The target is small ubiquitin-related modifier 1 (SUMO1), a vertebrate protein that is attached to other proteins to regulate them.

Target sequence: MSDTETKPSSDGGEKKDGEYIKLKVIGQDNSEIHFKVKMTTHLKKLKESYSQRQGVPVNSLRFLFEGQRITDNLTPKELGMEDEDVIEVYQEQTGGCRND

The starting antibody Fv has a heavy chain (HC) and a light chain (LC): VH: QVQLVESGGGVVRPGRSLRLSCAASGFTLSDYAMNWVRQAPGKGLEWVAYIRARGFLKYYRDSVKGRFTISRDDSKNTLYLQMNSLRTEDTAVYYCARGMQLGGNLNTERTPLDVWGLGTTVTVSS VL: DIVMTQSPLSLSVTPGEPASISCRSSQSLLRSNGKTYLDWYLQKPGHSPQLLIYLVSNRASGVPDRFSGSGSGTEYTLKISRVEAEDVGVYYCMQYRRPPKTFGQGTKLEIK

Co-folded model of the target and the binder:
Amino acid sequence: MSDTETKPSSDGGEKKDGEYIKLKVIGQDNSEIHFKVKMTTHLKKLKESYSQRQGVPVNSLRFLFEGQRITDNLTPKELGMEDEDVIEVYQEQTGGCRND
Amino acid sequence: QVQLVESGGGVVRPGRSLRLSCAASGFTLSDYAMNWVRQAPGKGLEWVAYIRARGFLKYYRDSVKGRFTISRDDSKNTLYLQMNSLRTEDTAVYYCARGMQLGGNLNTERTPLDVWGLGTTVTVSS
Amino acid sequence: DIVMTQSPLSLSVTPGEPASISCRSSQSLLRSNGKTYLDWYLQKPGHSPQLLIYLVSNRASGVPDRFSGSGSGTEYTLKISRVEAEDVGVYYCMQYRRPPKTFGQGTKLEIK
């Protein structure tokens, strides 16, 4: 009889804001890298991990979720993200085009 | 006044390729996400592919992934569907469809389809 | 993929009478932003599809107010308060909460 955890809130994982979701990070070259992140974790690590894999400084890239720029302090929860959501990655703009 | 017109359909044998075009008039294509939707003879509607406005994001239904490529040339106000390795089950009328803008944001992947083209027929038969 | 199931698949209605078409999704179409991603489309005989209702209950431009949409979660309904001859065709629900976008099988509306 497995039971959904509803009472002892000290047990790790199933019902907490710490639940993991999968985010798809898609670059302009159509490469796709998947990250599992907690709903309450700042997205700074995701941005840094992606930038490291691409071999570029994190500040040379901008990360967008549905047109909104992802700053280091934002969490998936604050952005309203859900499992399988997409982050698009662009080169930092140097001219007059803005997407946010 | 707002209109989408598809072209490039025809009769081809399995394994061949076709390129569909969708000419937009009465609006600026670059402002909108675009889709292809198909309808096999006597069947319902089936979404095929999506391309984002002002970006690179594309989606495909699994059965066409790797064979079909959606693209756009905003300077010509035209959407394309390159269809390679065609199969008999790809036989359908193909519609292009415009993603409706919701609010002031570019939420391009979750859009209603507010303008539909006239359709172009693709028949794949041996 | 989110499966969309319509009922009935065929409907024959006397002009001036109401009609109701149901659509069920295999999972909720609600996102955390409070929006529910369900549309209704009409394909008249020999024509391309046209948008009727978006986000469950919003009528598209030019759609008569005899068309209304409702529902939440996994169950949705399109209602036509008084069917007219021009309403003949096939009605589709569509989800766009996540790709691939998926349609119901269609409901053919005919006049008796």

Numbering is sequential along each chain, and residues without an HC or LC label belong to the target. The site combines a largely strand surface (I26, G27, Q28, L64, V86, E88, Y90) with acidic loops carrying E66, E82 and D85. Initially, CDR-H2 covers the strands, CDR-H3 meets E66, and LC arginines pair with E82 and D85. All structures and binding outcomes here come from computation, not experiment.

## Mutant 1: HC A33D

HC A33, in CDR-H1, has no stable contact with the target. Aspartate is predicted to be harmless, and the starting design remains the current lead. The new side chain makes no lasting contact either, which probably explains the tolerance.

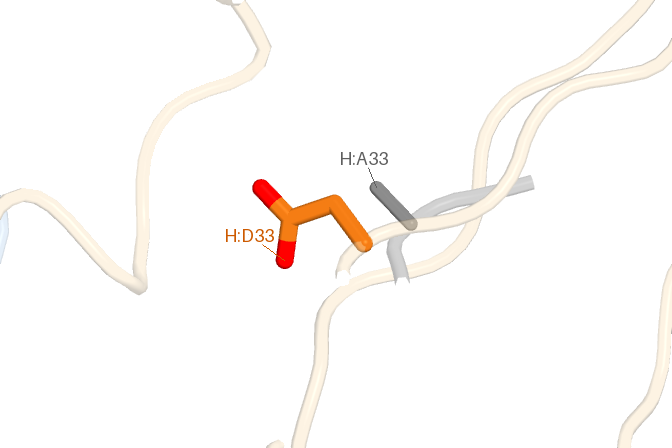
HC A33D, with the old side chain gray and the new one orange; target residues, blue in close-ups, are too distant to appear here. Here and below, any dashes link polar atoms that lie close in one sampled model; the text counts only contacts that most of the models share.

## Mutant 2: HC N107Y/LC S32A

HC N107, in CDR-H3, grazes E66, while LC S32, in CDR-L1, hydrogen bonds to G80 and E82. The pair is predicted to boost binding and becomes the current lead. HC Y107 rests against E66 and G67, HC R52 gains a hydrogen bond to Y90, and LC A32 keeps only the backbone bond to E82. The ring's added surface may outweigh the lost serine bond, though neither substitution is tested alone.

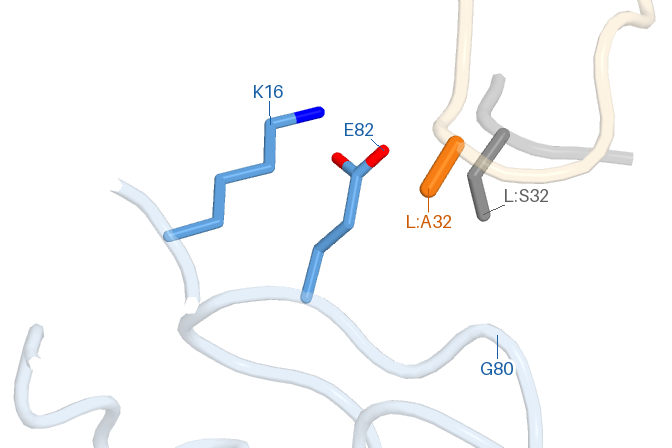
LC S32A beside target K16, G80 and E82.

## Mutant 3: HC R52Q/HC G55H

In CDR-H2, HC R52 forms a salt bridge with E88 and a hydrogen bond with Y90, which HC G55 just reaches. The change is predicted to diminish binding and is dropped. Both new residues hydrogen bond to E88, and the histidine also engages Y90. These contacts may not repay the lost salt bridge, or the backbone may prefer glycine.

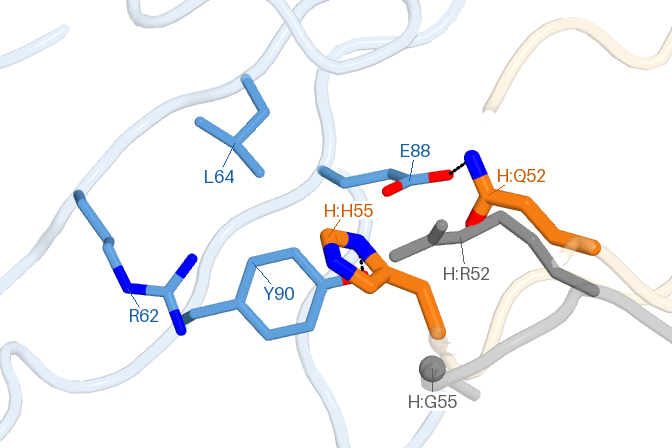
HC R52Q/HC G55H near target R62, L64, E88 and Y90.

## Mutant 4: HC F56Y/HC L57K

Also in CDR-H2, HC F56 lies across I26, G27, Q28, E88 and Y90, and HC L57 covers V86 and E88. This mutant is predicted to be very harmful and is discarded. No reliable binding pose emerges. Burying a hydroxyl or a charge in this patch may be costly.

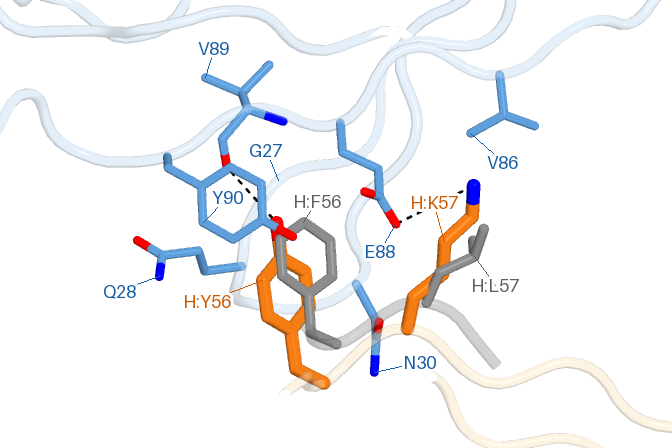
HC F56Y/HC L57K with target G27, Q28, V86, E88 and Y90.

## Mutant 5: HC E109L

HC E109, in CDR-H3, sits near the similarly charged E66. Leucine is predicted to leave binding about the same, so the current lead stands. It removes the like charge but finds no steady contact, suggesting that the repulsion costs little.

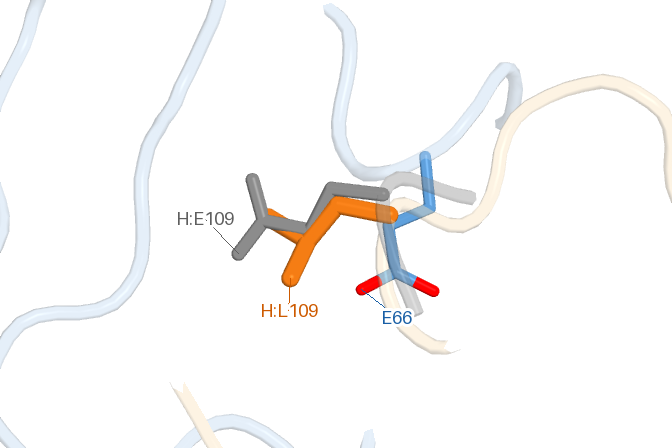
HC E109L near target E66.

## Mutant 6: HC R52N

HC R52, which contacts E88 and Y90, now changes alone. Asparagine is predicted to boost binding greatly and is carried forward. A hydrogen bond to E88 replaces the salt bridge, HC R54 settles against Y90, and HC Y107 trades packing against G67 for L64 and Y90. The shorter side chain probably lets its neighbors close onto the strands.

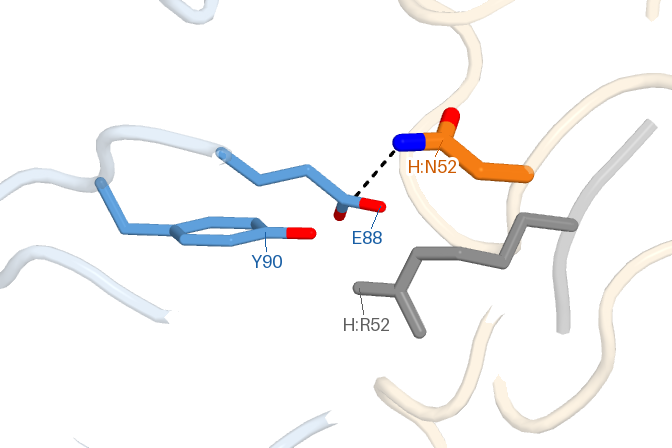
HC R52N beside target E88 and Y90.

## Mutant 7: HC R54W

HC R54, in CDR-H2, leans on Y90. Tryptophan is predicted to diminish binding sharply and is not kept. It reaches L64 and Y90, but the pose shifts, HC Y107 loses both of those partners, and HC L57 leaves V86. The two rings appear to compete for one surface.

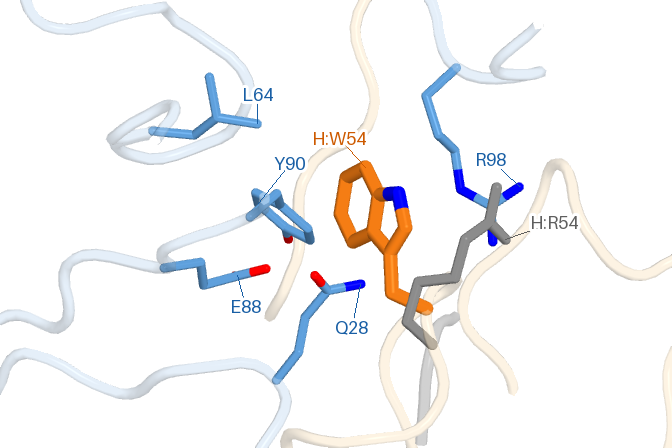
HC R54W among target Q28, L64, E88 and Y90.

## Mutant 8: HC F56W/HC Y107L

HC F56 covers the patch around G27, while HC Y107 contacts L64 and Y90 and shares a backbone hydrogen bond with G67. The pair is predicted to be very harmful, leaving the current lead in place. Tryptophan keeps the same partners, but leucine only brushes E66 and G67, and HC L57 loses V86. The missing tyrosine ring is a plausible cause, although tryptophan's bulk may contribute.

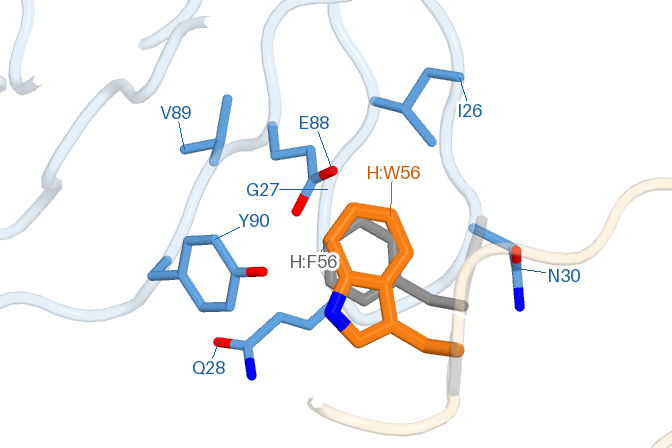
HC F56W against target I26, G27, Q28, E88 and Y90.

## Mutant 9: HC L57I/HC R110Q

HC L57 touches V86 and E88, and HC R110, in CDR-H3, forms salt bridges with E66 and D85. Together the substitutions are predicted to diminish binding and are dropped. Isoleucine exchanges V86 for I26, and glutamine scarcely reaches E66. Losing charge pairing at the acidic loops is a likely cost.

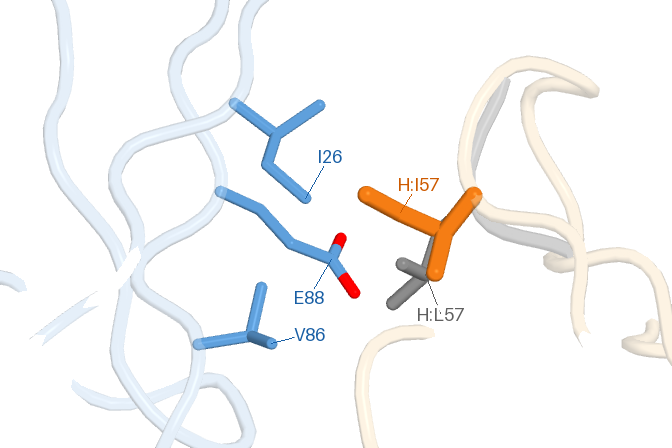
HC L57I with target I26, V86 and E88.

## Mutant 10: HC R54G/HC T108V

HC R54 rests on Y90, and HC T108, in CDR-H3, on E66. This mutant is predicted to be helpful and becomes the current lead. Glycine only skims Y90, and valine still lies against E66. The contacts do not explain the gain, and neither substitution can take sole credit.

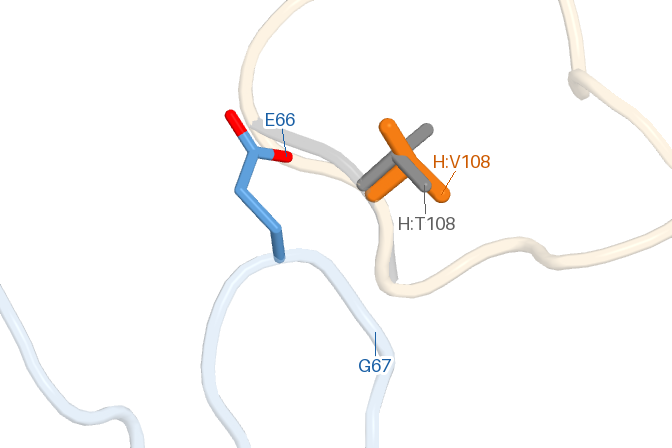
HC T108V beside target E66 and G67.

## Mutant 11: HC Y107F/LC R31K

HC Y107 engages L64, Y90 and G67. LC R31, in CDR-L1, hydrogen bonds to the G80 backbone and pairs with E82 and D85. The change is predicted to be harmless but is not adopted. Phenylalanine preserves the tyrosine's contacts, suggesting that the hydroxyl is dispensable. Lysine keeps G80 and D85, and new LC A32 contacts may offset lost salt bridges to E82.

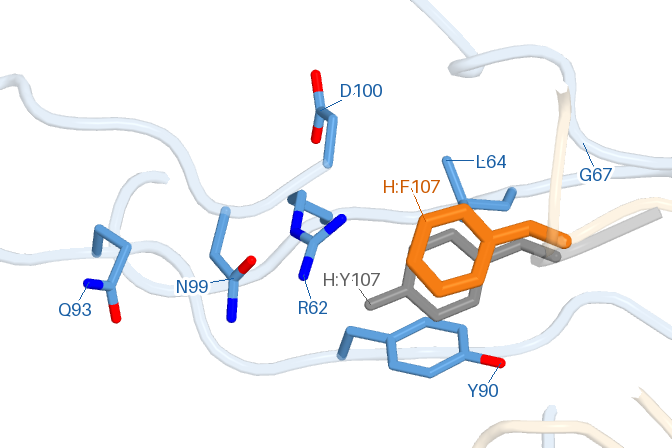
HC Y107F near target R62, L64, G67 and Y90.

## Mutant 12: HC V108S

HC V108 lies against E66. Serine is predicted to be harmful, so valine stays. Serine still touches E66, but the backbones of HC E109 and HC R110 lose their hydrogen bonds to it. A β-branched side chain may help hold this loop in shape.

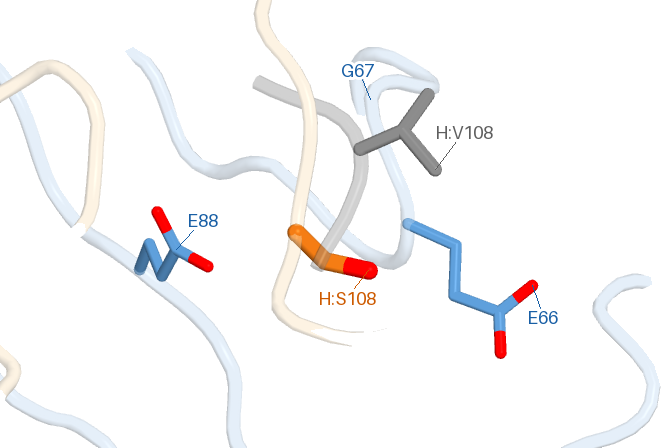
HC V108S with target E66, G67 and E88.

## Mutant 13: HC Y107T/LC Y37N

HC Y107 contacts L64, Y90 and G67, while LC Y37, in CDR-L1, grazes E66. The pair is predicted to diminish binding and is set aside. Neither replacement holds a stable contact, and CDR-H3 backbone bonds to E66 disappear. This fits a need for a ring at HC 107, without isolating it.

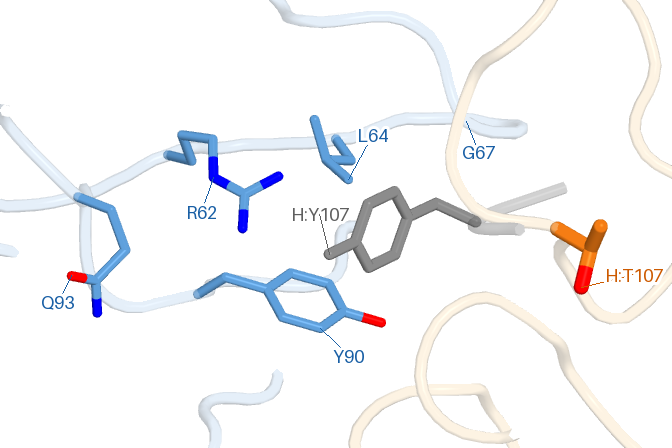
HC Y107T near target R62, L64, G67 and Y90.

## Mutant 14: HC N52Y/LC R97Y

HC N52 hydrogen bonds to E88 and Y90, and LC R97, in CDR-L3, forms a salt bridge with E82. The tyrosines are predicted to diminish binding severely and are rejected. The complex cannot be modelled with confidence, so crowding near E88 and lost charge pairing remain conjectures.

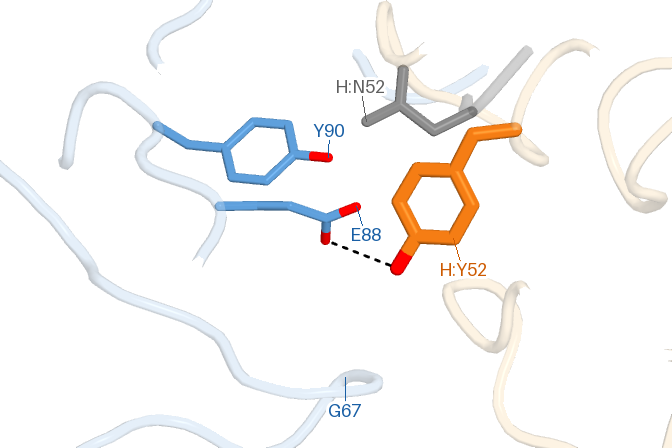
HC N52Y with target G67, E88 and Y90.

## Mutant 15: HC Y59R

HC Y59, in CDR-H2, makes glancing contact with V86. Arginine is predicted to be harmless, and the current lead is unchanged. Its contact is equally marginal, consistent with a position on the rim.

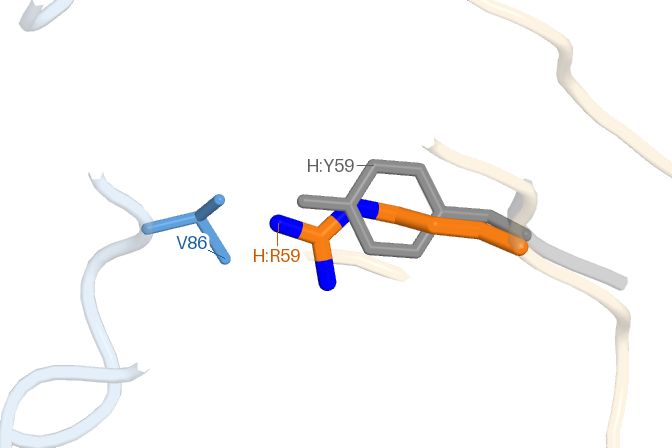
HC Y59R near target V86.

## Mutant 16: HC R110N/LC R31N

HC R110 pairs with E66 and D85, and LC R31 with E82 and D85. Replacing both is predicted to be very harmful, so the arginines stay. No dependable pose is found. Short, neutral asparagines probably cannot satisfy this acidic cluster.

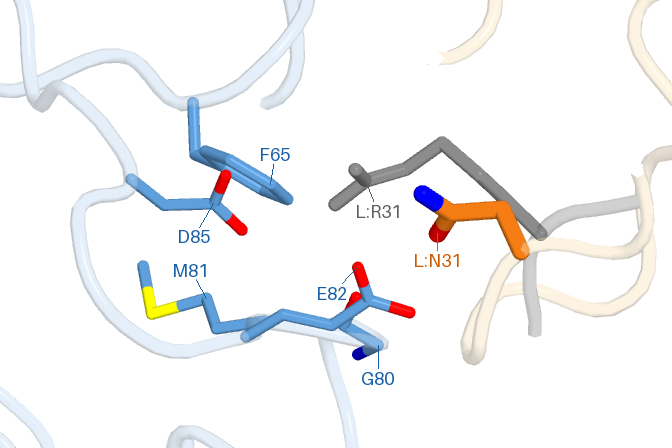
LC R31N among target F65, G80, M81, E82 and D85.

## Mutant 17: HC V108L/HC E109I

HC V108 touches E66, and HC E109 bonds to E66 through its backbone while its charge sits near E88. The substitutions are predicted to diminish binding and are not kept. Leucine retains the E66 contact, but isoleucine only brushes the target, and HC N105 and HC Y107 lose their hydrogen bonds to G67. The loop may be seated less well.

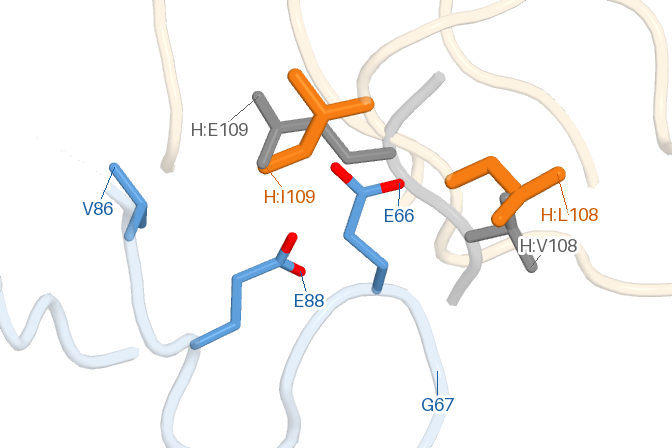
HC V108L/HC E109I beside target E66, G67, V86 and E88.

## The final design

The best design overall is mutant 10, which carries HC R52N/HC R54G/HC N107Y/HC T108V/LC S32A. Together these are predicted to boost binding greatly over the start, with a confidently modelled interface.

Final sequence: VH: QVQLVESGGGVVRPGRSLRLSCAASGFTLSDYAMNWVRQAPGKGLEWVAYINAGGFLKYYRDSVKGRFTISRDDSKNTLYLQMNSLRTEDTAVYYCARGMQLGGNLYVERTPLDVWGLGTTVTVSS VL: DIVMTQSPLSLSVTPGEPASISCRSSQSLLRANGKTYLDWYLQKPGHSPQLLIYLVSNRASGVPDRFSGSGSGTEYTLKISRVEAEDVGVYYCMQYRRPPKTFGQGTKLEIK

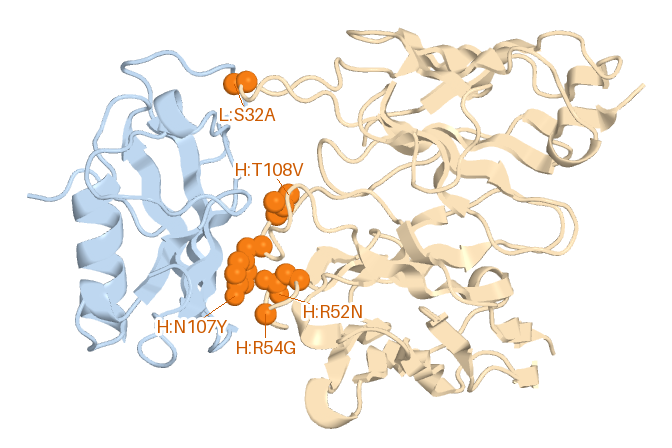
The final complex, with the target pale blue, the binder pale orange and side chains that differ from the start as orange spheres.

## What this target wants

On the strands, the predictions favor nonpolar packing from HC F56 and HC L57, plus tyrosine or phenylalanine at HC 107 over L64 and Y90. They also favor a short hydrogen-bonding residue facing E88: HC R52N is the only gain traced to a single substitution.

At the acidic loops, they favor long, positive side chains at HC 110 and LC 31, with LC R97 and LC R98 also pairing with E82. Valine at HC 108 appears to support the CDR-H3 backbone bonds to E66 and G67. The peripheral HC 33 and HC 59 tolerate the changes tried.

The predictions argue against tryptophan at HC 54 and serine at HC 108. With less certainty, because the substitutions come in pairs, they also disfavor making HC 56 and HC 57 more polar, removing the ring at HC 107, or neutralizing the arginines that face E66, E82 and D85.